# Nanobody replacements against dethiobiotin synthetase

The target is dethiobiotin synthetase from Eggerthellaceae.

Target sequence: MAAGGEASPAPFALLARAHIERLGVSKAEFCRRTLLSEKTYERIRYGRIADRPRPETVMQVCVGLGLPLPDAEELFNAAGYHLGGCVLHEAYRALLAQGGLTVYGCDAALRSLGLPPLARWAEEP

Starting nanobody, numbered sequentially rather than by an antibody scheme: EVQLVESGGGLVQPGGSLRLSCAASGSTSGPIVMAWYRQAPGKGRELVAGIFGGTSPVYADSVKGRFTISRDNAKNTLYLQMNSLRPEDTAVYYCAFLIYNPEYNQFVTYWGQGTLVTVSS

The two are predicted to dock like this:
Amino acid sequence: MAAGGEASPAPFALLARAHIERLGVSKAEFCRRTLLSEKTYERIRYGRIADRPRPETVMQVCVGLGLPLPDAEELFNAAGYHLGGCVLHEAYRALLAQGGLTVYGCDAALRSLGLPPLARWAEEP
Amino acid sequence: EVQLVESGGGLVQPGGSLRLSCAASGSTSGPIVMAWYRQAPGKGRELVAGIFGGTSPVYADSVKGRFTISRDNAKNTLYLQMNSLRPEDTAVYYCAFLIYNPEYNQFVTYWGQGTLVTVSS
Repeated sequence: MAAGGEASPAPFALLARAHIERLGVSKAEFCRRTLLSEKTYERIRYGRIADRPRPETVMQVCVGLGLPLPDAEELFNAAGYHLGGCVLHEAYRALLAQGGLTVYGCDAALRSLGLPPLARWAEEP
Repeated sequence: EVQLVESGGGLVQPGGSLRLSCAASGSTSGPIVMAWYRQAPGKGRELVAGIFGGTSPVYADSVKGRFTISRDNAKNTLYLQMNSLRPEDTAVYYCAFLIYNPEYNQFVTYWGQGTLVTVSS
């Protein structure tokens, strides 16, 4: 059967791990580039495969790993979000489509538009 | 440098219409976001409508069905058609462009000086 019948999309954690391994990014470098905590890295890398992070976390992963828009869209979809489903997610898509971003730069752009910022402290619950 | 100049504000009765314009001049490399914001007296600035990444327009819930954002690429002009105006639409309206500056690898937001819209009988 193509697509395995009723199979769900690949989980966020598996896709994120594949990118981390493909890019050869250490824990320290991941946290530095994404501005996410080591606990968040560990949850993504070694935690439950079914975990679904908040959209801010997904955005920080996409930007920190430098993912092109198609890969970023796949990660958002795997986490249960649609880029372009609301004003904020339309802004995320526009920033990701530009490319060459840092998390700090994206956060500054969101603030200048009066939109919710990415978290500077980036902690998981 | 990019300069934005709003026009089209004024006094209008409830239920009336106005069309705001935002003329952009200077060097632009295609804005990533073009938007209208408004600020009522004693309140914070809020997004009214925007065109994000050249896709479908987005609107604040309070203006959906009444306001229409559009642009004229040939004239580098952003418009806001405001219909069925209410007293609570009274505000200074600002346009904003988010532009990627490749020289600094940074996004820069440019703002106009604003145009006043007063909806009153």

All structures and binding effects here, however believable, are computed rather than measured.

## V58->G

Q: The nanobody's V58, in CDR2, rests against target V87 and E90. What happens when V58->G removes its side chain?

A: The mutant scores above the starting design and becomes the reference, the design that later mutants build on and are compared with. G58 only grazes V87. In CDR3, Y100 gains target L101 and F107 gains G105, while L98 loses A109 and F107 loses Q98. Removing bulk may let the nanobody settle more comfortably.

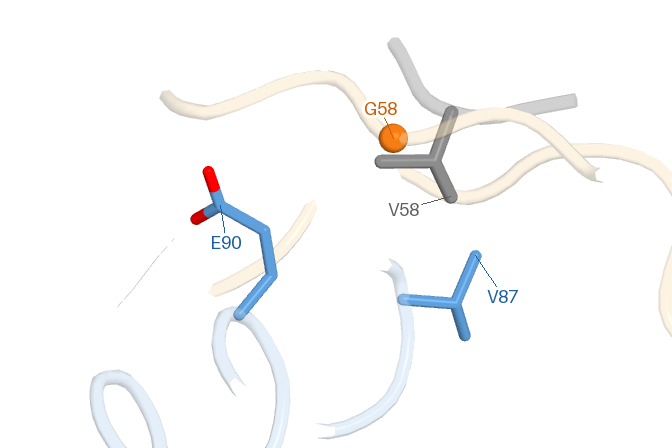
V58->G near target V87 and E90, with the old side chain gray, the new one orange and target residues blue. Each close-up shows one of several predicted models, with close polar atoms joined by dashes; some don't hold up in repeat predictions, and the text doesn't count them.

## F52->L

Q: F52, in CDR2, lies against target V87, E90 and A91. How does F52->L, a smaller hydrophobic side chain, fare?

A: It is predicted to be strongly deleterious, and no reliable binding arrangement emerges. With no contacts to interpret, one can only infer that leucine cannot stand in for the broad, flat ring on this helix.

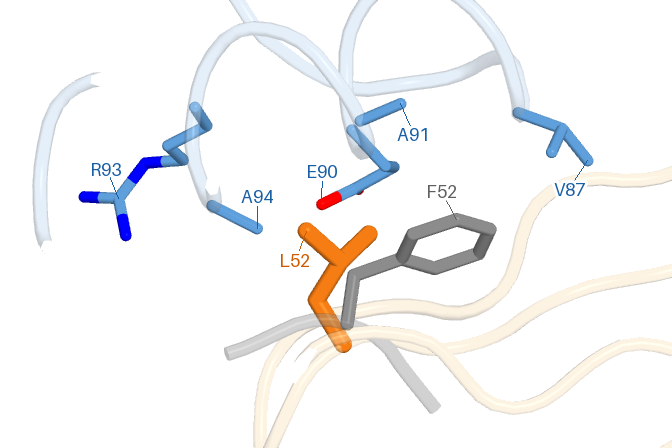
F52->L beside target V87, E90 and A91.

## G53->E

Q: G53, in CDR2, just brushes target A94. What does adding an acidic side chain with G53->E do?

A: This mutant scores far below the reference, and its placement on the target is uncertain. There may be little room beside A94, or the loop may need a backbone shape that only glycine adopts easily.

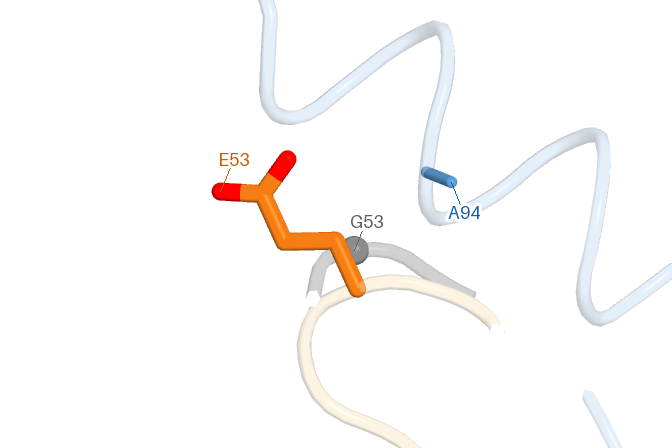
G53->E near target A94.

## L98->Y

Q: The nanobody's L98, in CDR3, sits against target L113. What follows from the larger, aromatic L98->Y?

A: The prediction is that it is very harmful. Y98 reaches target S112 as well as L113, but the nanobody's F107 loses G105. The ring may be too bulky here, disturbing the packing of nearby CDR3 residues.

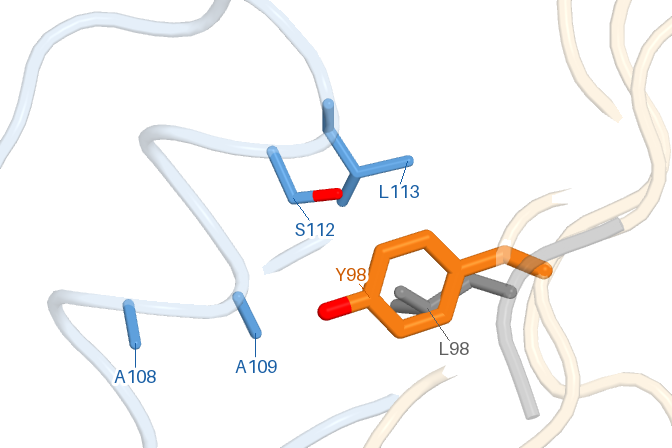
L98->Y beside target S112 and L113.

## G53->K

Q: G53->K puts a positive charge on the CDR2 glycine that skims target A94. How does it compare?

A: Lysine is predicted to be highly deleterious, and the complex cannot be modelled with confidence. Since opposite charges fare alike, the likely problem is having a side chain here, whatever the sign of its charge.

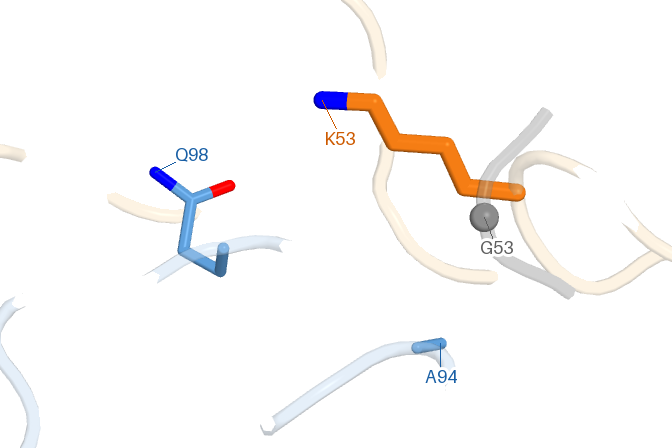
G53->K near target A94 and Q98.

## F52->Y

Q: F52->Y adds a hydroxyl to the CDR2 ring that covers target V87, E90 and A91. What is the effect?

A: The mutant falls far below the reference. Y52 keeps the same partners, and the nanobody's L98 even regains target A109, so the contacts do not explain the drop. Perhaps the hydroxyl is partly buried without a hydrogen-bond partner.

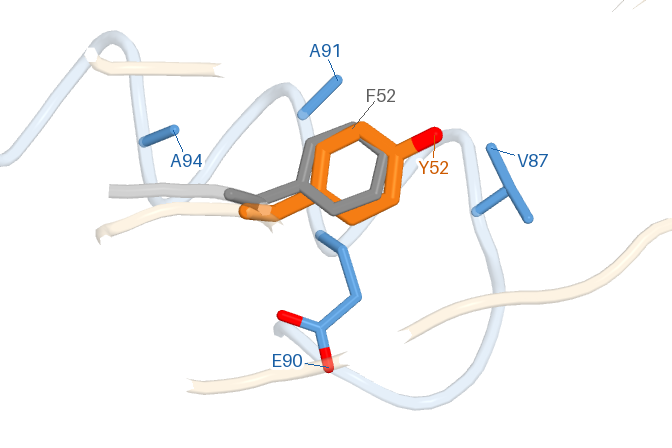
F52->Y beside target V87, E90 and A91.

## Y59->H

Q: Y59, in CDR2, makes only glancing contact with target V87. Does the smaller ring of Y59->H matter?

A: The replacement is predicted to be neutral, and the reference keeps tyrosine. H59 touches V87 just as lightly, which suggests that neither side chain contributes much to the interface.

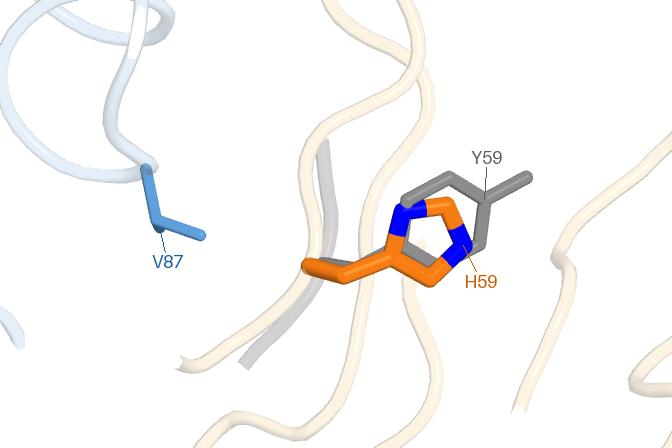
Y59->H near target V87.

## F107->L

Q: F107, in CDR3, nestles among target L95, L101, G105 and A109. What happens with F107->L?

A: The mutant scores about level with the reference and is not carried forward. L107 holds L101 and A109 but loses L95 and G105, while the nanobody's L98 picks up A109. This greasy patch seems to accept either hydrophobic shape, perhaps because the neighbor compensates.

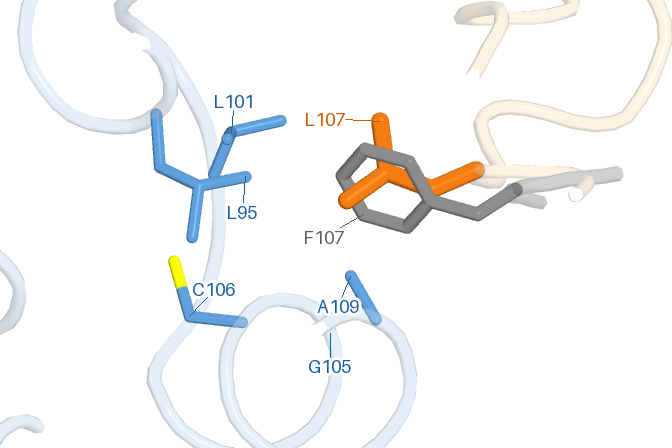
F107->L among target L95, L101, G105 and A109.

## L98->V

Q: L98->V shortens the CDR3 side chain that leans on target L113. How does that fare?

A: It is predicted to be harmful. V98 hardly reaches L113. The nanobody's L47 gains target L115, but I32 loses Q98 and F107 loses G105. With valine apparently too short and tyrosine too large, leucine seems to match the space.

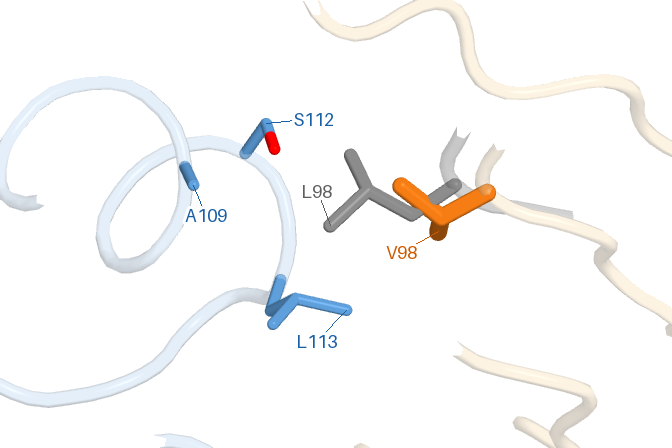
L98->V beside target A109, S112 and L113.

## G58->D

Q: G58, in CDR2, now only skims target V87. What does G58->D bring?

A: A large predicted loss. D58 hydrogen-bonds to the backbone of V87 and presses against V87 and E90, and the nanobody's L98 regains target A109. However, the new carboxylate lies close to that of E90. Repulsion, together with the restored bulk, probably outweighs the hydrogen bond.

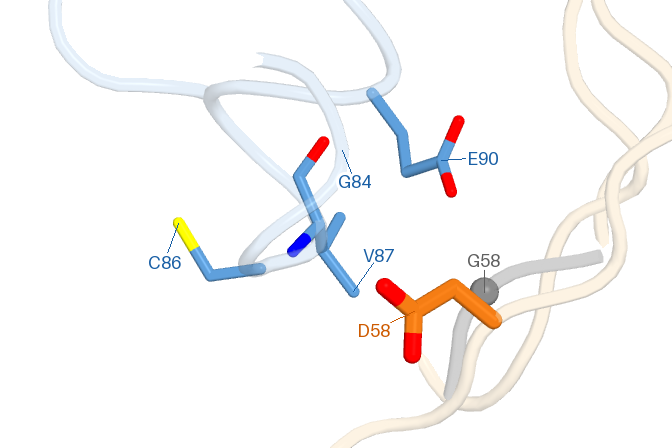
G58->D beside target V87 and E90.

## F52->K

Q: F52, in CDR2, contacts target V87, A91 and the acidic E90. What if F52->K places a positive charge there?

A: The mutant scores far below the reference, with no dependable binding geometry. Any attraction to E90 apparently cannot make up for the ring. Taken with leucine and tyrosine, this suggests a need for both phenylalanine's shape and its nonpolar character.

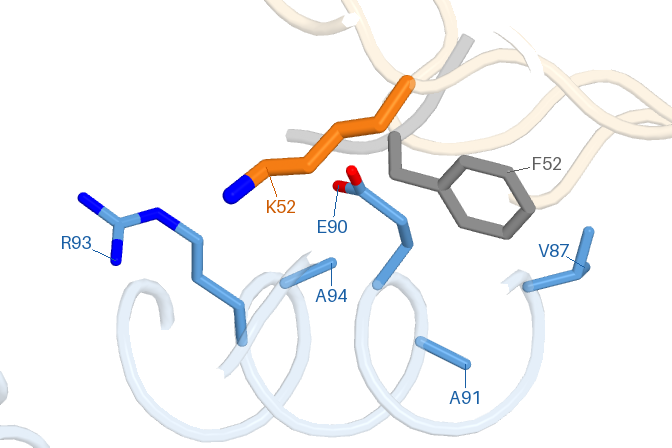
F52->K beside target V87, E90 and A91.

## S56->D

Q: S56, in CDR2, lightly touches target E90. How does S56->D compare?

A: Aspartate is predicted to be very harmful. D56 still only grazes E90, so the contacts offer no clear explanation. Negative charge near the glutamate may be unfavorable, or the loop may simply prefer serine.

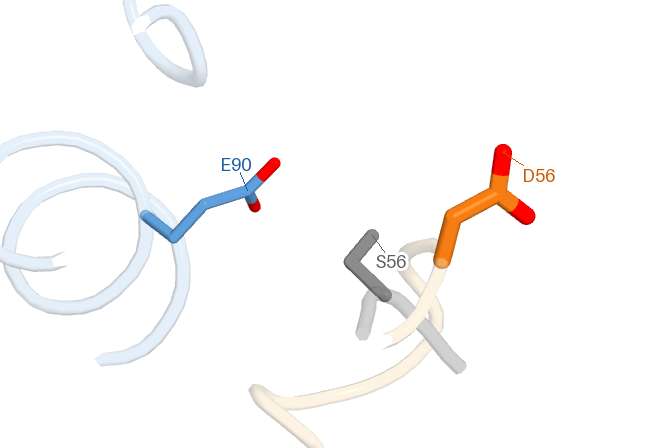
S56->D near target E90.

## P57->F

Q: P57, in CDR2, has only slight contact with target E90. What happens when P57->F swaps its rigid ring for an aromatic side chain?

A: The mutant scores below the reference. The nanobody shifts, and F57 lies against target E90, A91, A94 and L113. The nanobody's P31 gains L101 and F52 gains A94 and L95, but I32 loses A94 and Q98, and L47 loses V87. The new packing seems a poor trade for the old, and proline may also help shape the loop.

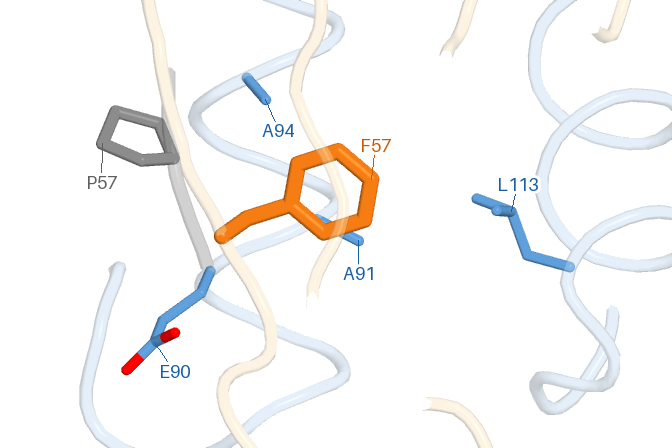
P57->F near target E90, A91, A94 and L113, with the old nanobody laid onto the new pose.

## S56->M

Q: S56->M gives a long, uncharged side chain to the CDR2 position that brushes target E90. What results?

A: This replacement is predicted to be deleterious, though less so than aspartate. M56 does settle against E90, but a charged residue is probably a poor partner for a greasy chain. Both results fit a preference for small, neutral serine.

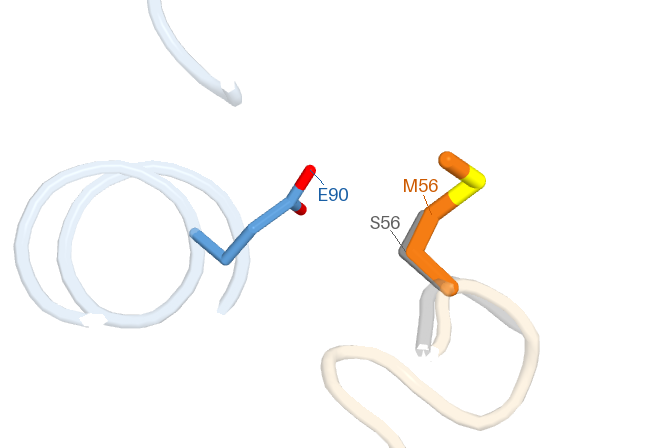
S56->M near target E90.

## I32->F

Q: I32, in CDR1, rests on target A94 and Q98. What does the larger I32->F do?

A: It is predicted to be beneficial, and this mutant becomes the reference. F32 keeps A94 and exchanges polar Q98 for hydrophobic L95, likely a better match for a ring. The nanobody's L47 gains target L115, and Y59 forms backbone-to-backbone hydrogen bonds with G85 and V87, although F107 loses L95 and G105. These wider adjustments may contribute too.

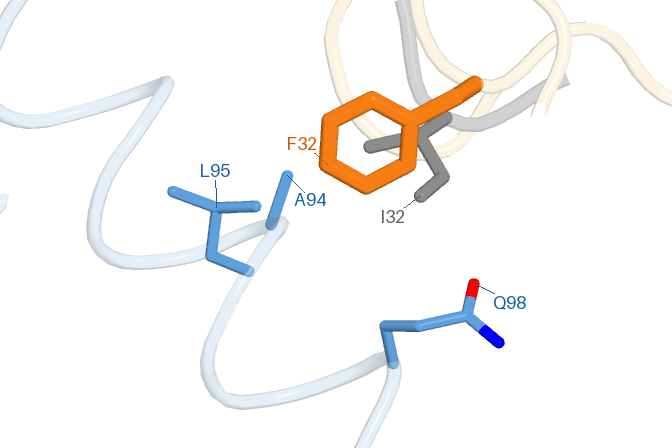
I32->F beside target A94, L95 and Q98.

## G53->N

Q: G53, in CDR2, still barely meets target A94. How does the uncharged G53->N fare?

A: It scores far below the reference. N53 remains in faint contact with A94, which the nanobody's F52 now also reaches, so the contacts do not account for the loss. Alongside glutamate and lysine, the result points to a need for glycine's small size or backbone freedom.

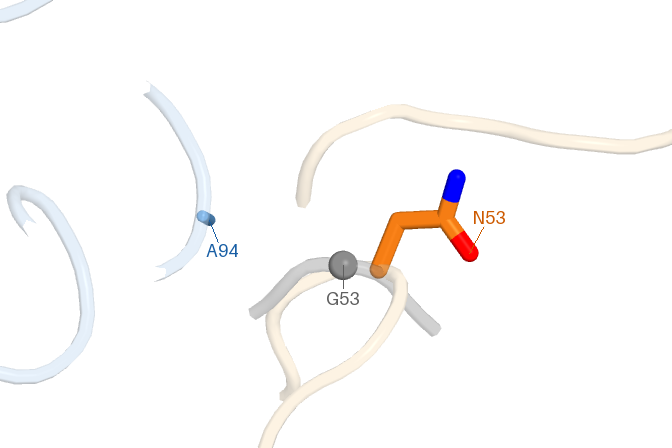
G53->N near target A94.

## T109->M

Q: T109, in CDR3, hydrogen-bonded to target S112 in the starting design but only grazes it in the reference. What is the effect of T109->M?

A: Methionine is predicted to be helpful, and the mutant becomes the reference. M109 lies against both S112 and L113, while the nanobody's Y59 loses its backbone hydrogen bond to target V87. The longer, flexible chain probably extends the hydrophobic cover over L113 at little cost, since threonine's hydrogen bond had already gone.

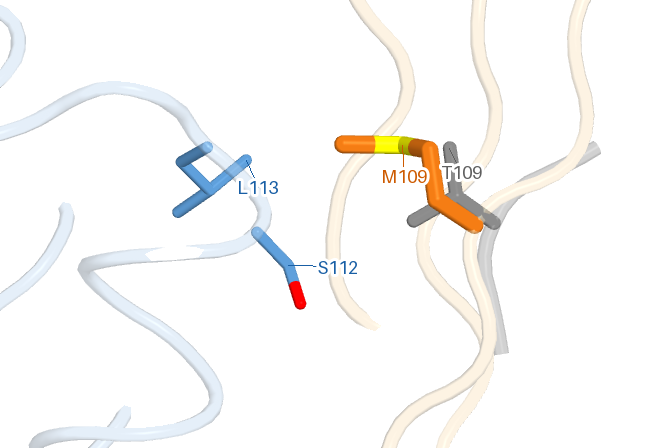
T109->M beside target S112 and L113.

## T55->V

Q: T55, in CDR2, initially hydrogen-bonded to target E90 but now has no lasting contact with the target. Does replacing its hydroxyl with a methyl in T55->V matter?

A: The change is predicted to be harmless but no improvement, so threonine stays. V55 likewise makes no consistent contact, although the nanobody's Y59 recovers its backbone hydrogen bond to target V87. A swap of similar size away from the target probably has little to alter.

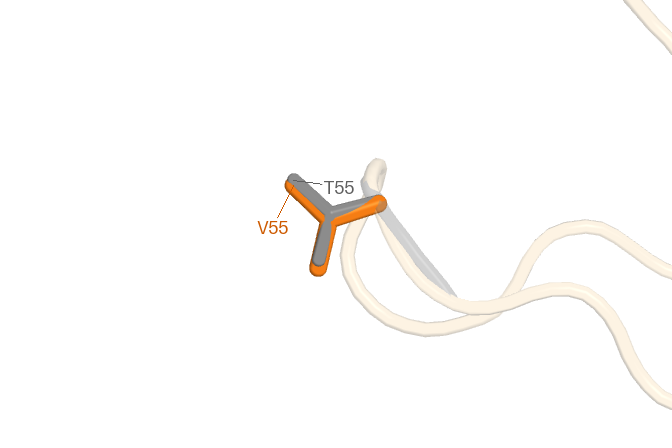
T55->V, with no target residue close enough to be drawn.

## The resulting design

The best design carries V58->G + I32->F + T109->M. It scores far above the starting nanobody, and its interface is predicted with confidence.

Final sequence: EVQLVESGGGLVQPGGSLRLSCAASGSTSGPFVMAWYRQAPGKGRELVAGIFGGTSPGYADSVKGRFTISRDNAKNTLYLQMNSLRPEDTAVYYCAFLIYNPEYNQFVMYWGQGTLVTVSS

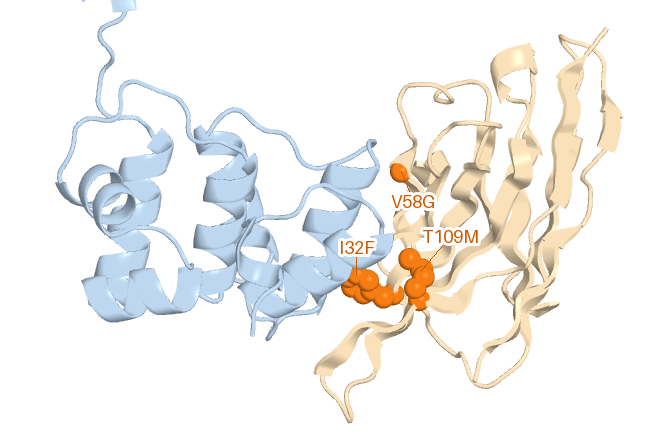
The whole final complex, with the target pale blue, the nanobody pale orange and side chains that differ from the start as orange spheres.

## What this target wants from a binder

The predictions favor hydrophobic side chains fitted closely to a mostly helical surface. Along one target helix, the nanobody's F52 covers V87, E90 and A91, and F32 covers A94 and L95. Phenylalanine is preferred over every alternative tried at both positions.

Target L113 is another focus, surrounded by the nanobody's V33, Y37, L98 and M109. The predictions favor leucine's intermediate size at 98 and methionine's reach at 109. Nearby, F107 meets target L95, L101 and A109, and leucine serves about as well there.

Further support comes from the nanobody's L47 on target V87 and L115, Y100 on Q98 and L101, and hydrogen bonds from Y37 to the L113 backbone and from the Y59 backbone to that of G85. V33, Y37, L47 and Y100 were not varied, so their preferences are untested.

In CDR2, the predictions favor glycine at 53 and 58, serine at 56 and proline at 57, while 55 and 59 tolerate the similar residues tried. They argue against added bulk in this loop and against acidic side chains near target E90. Extra contacts alone are a poor guide, since several mutants gain them and still score below the reference.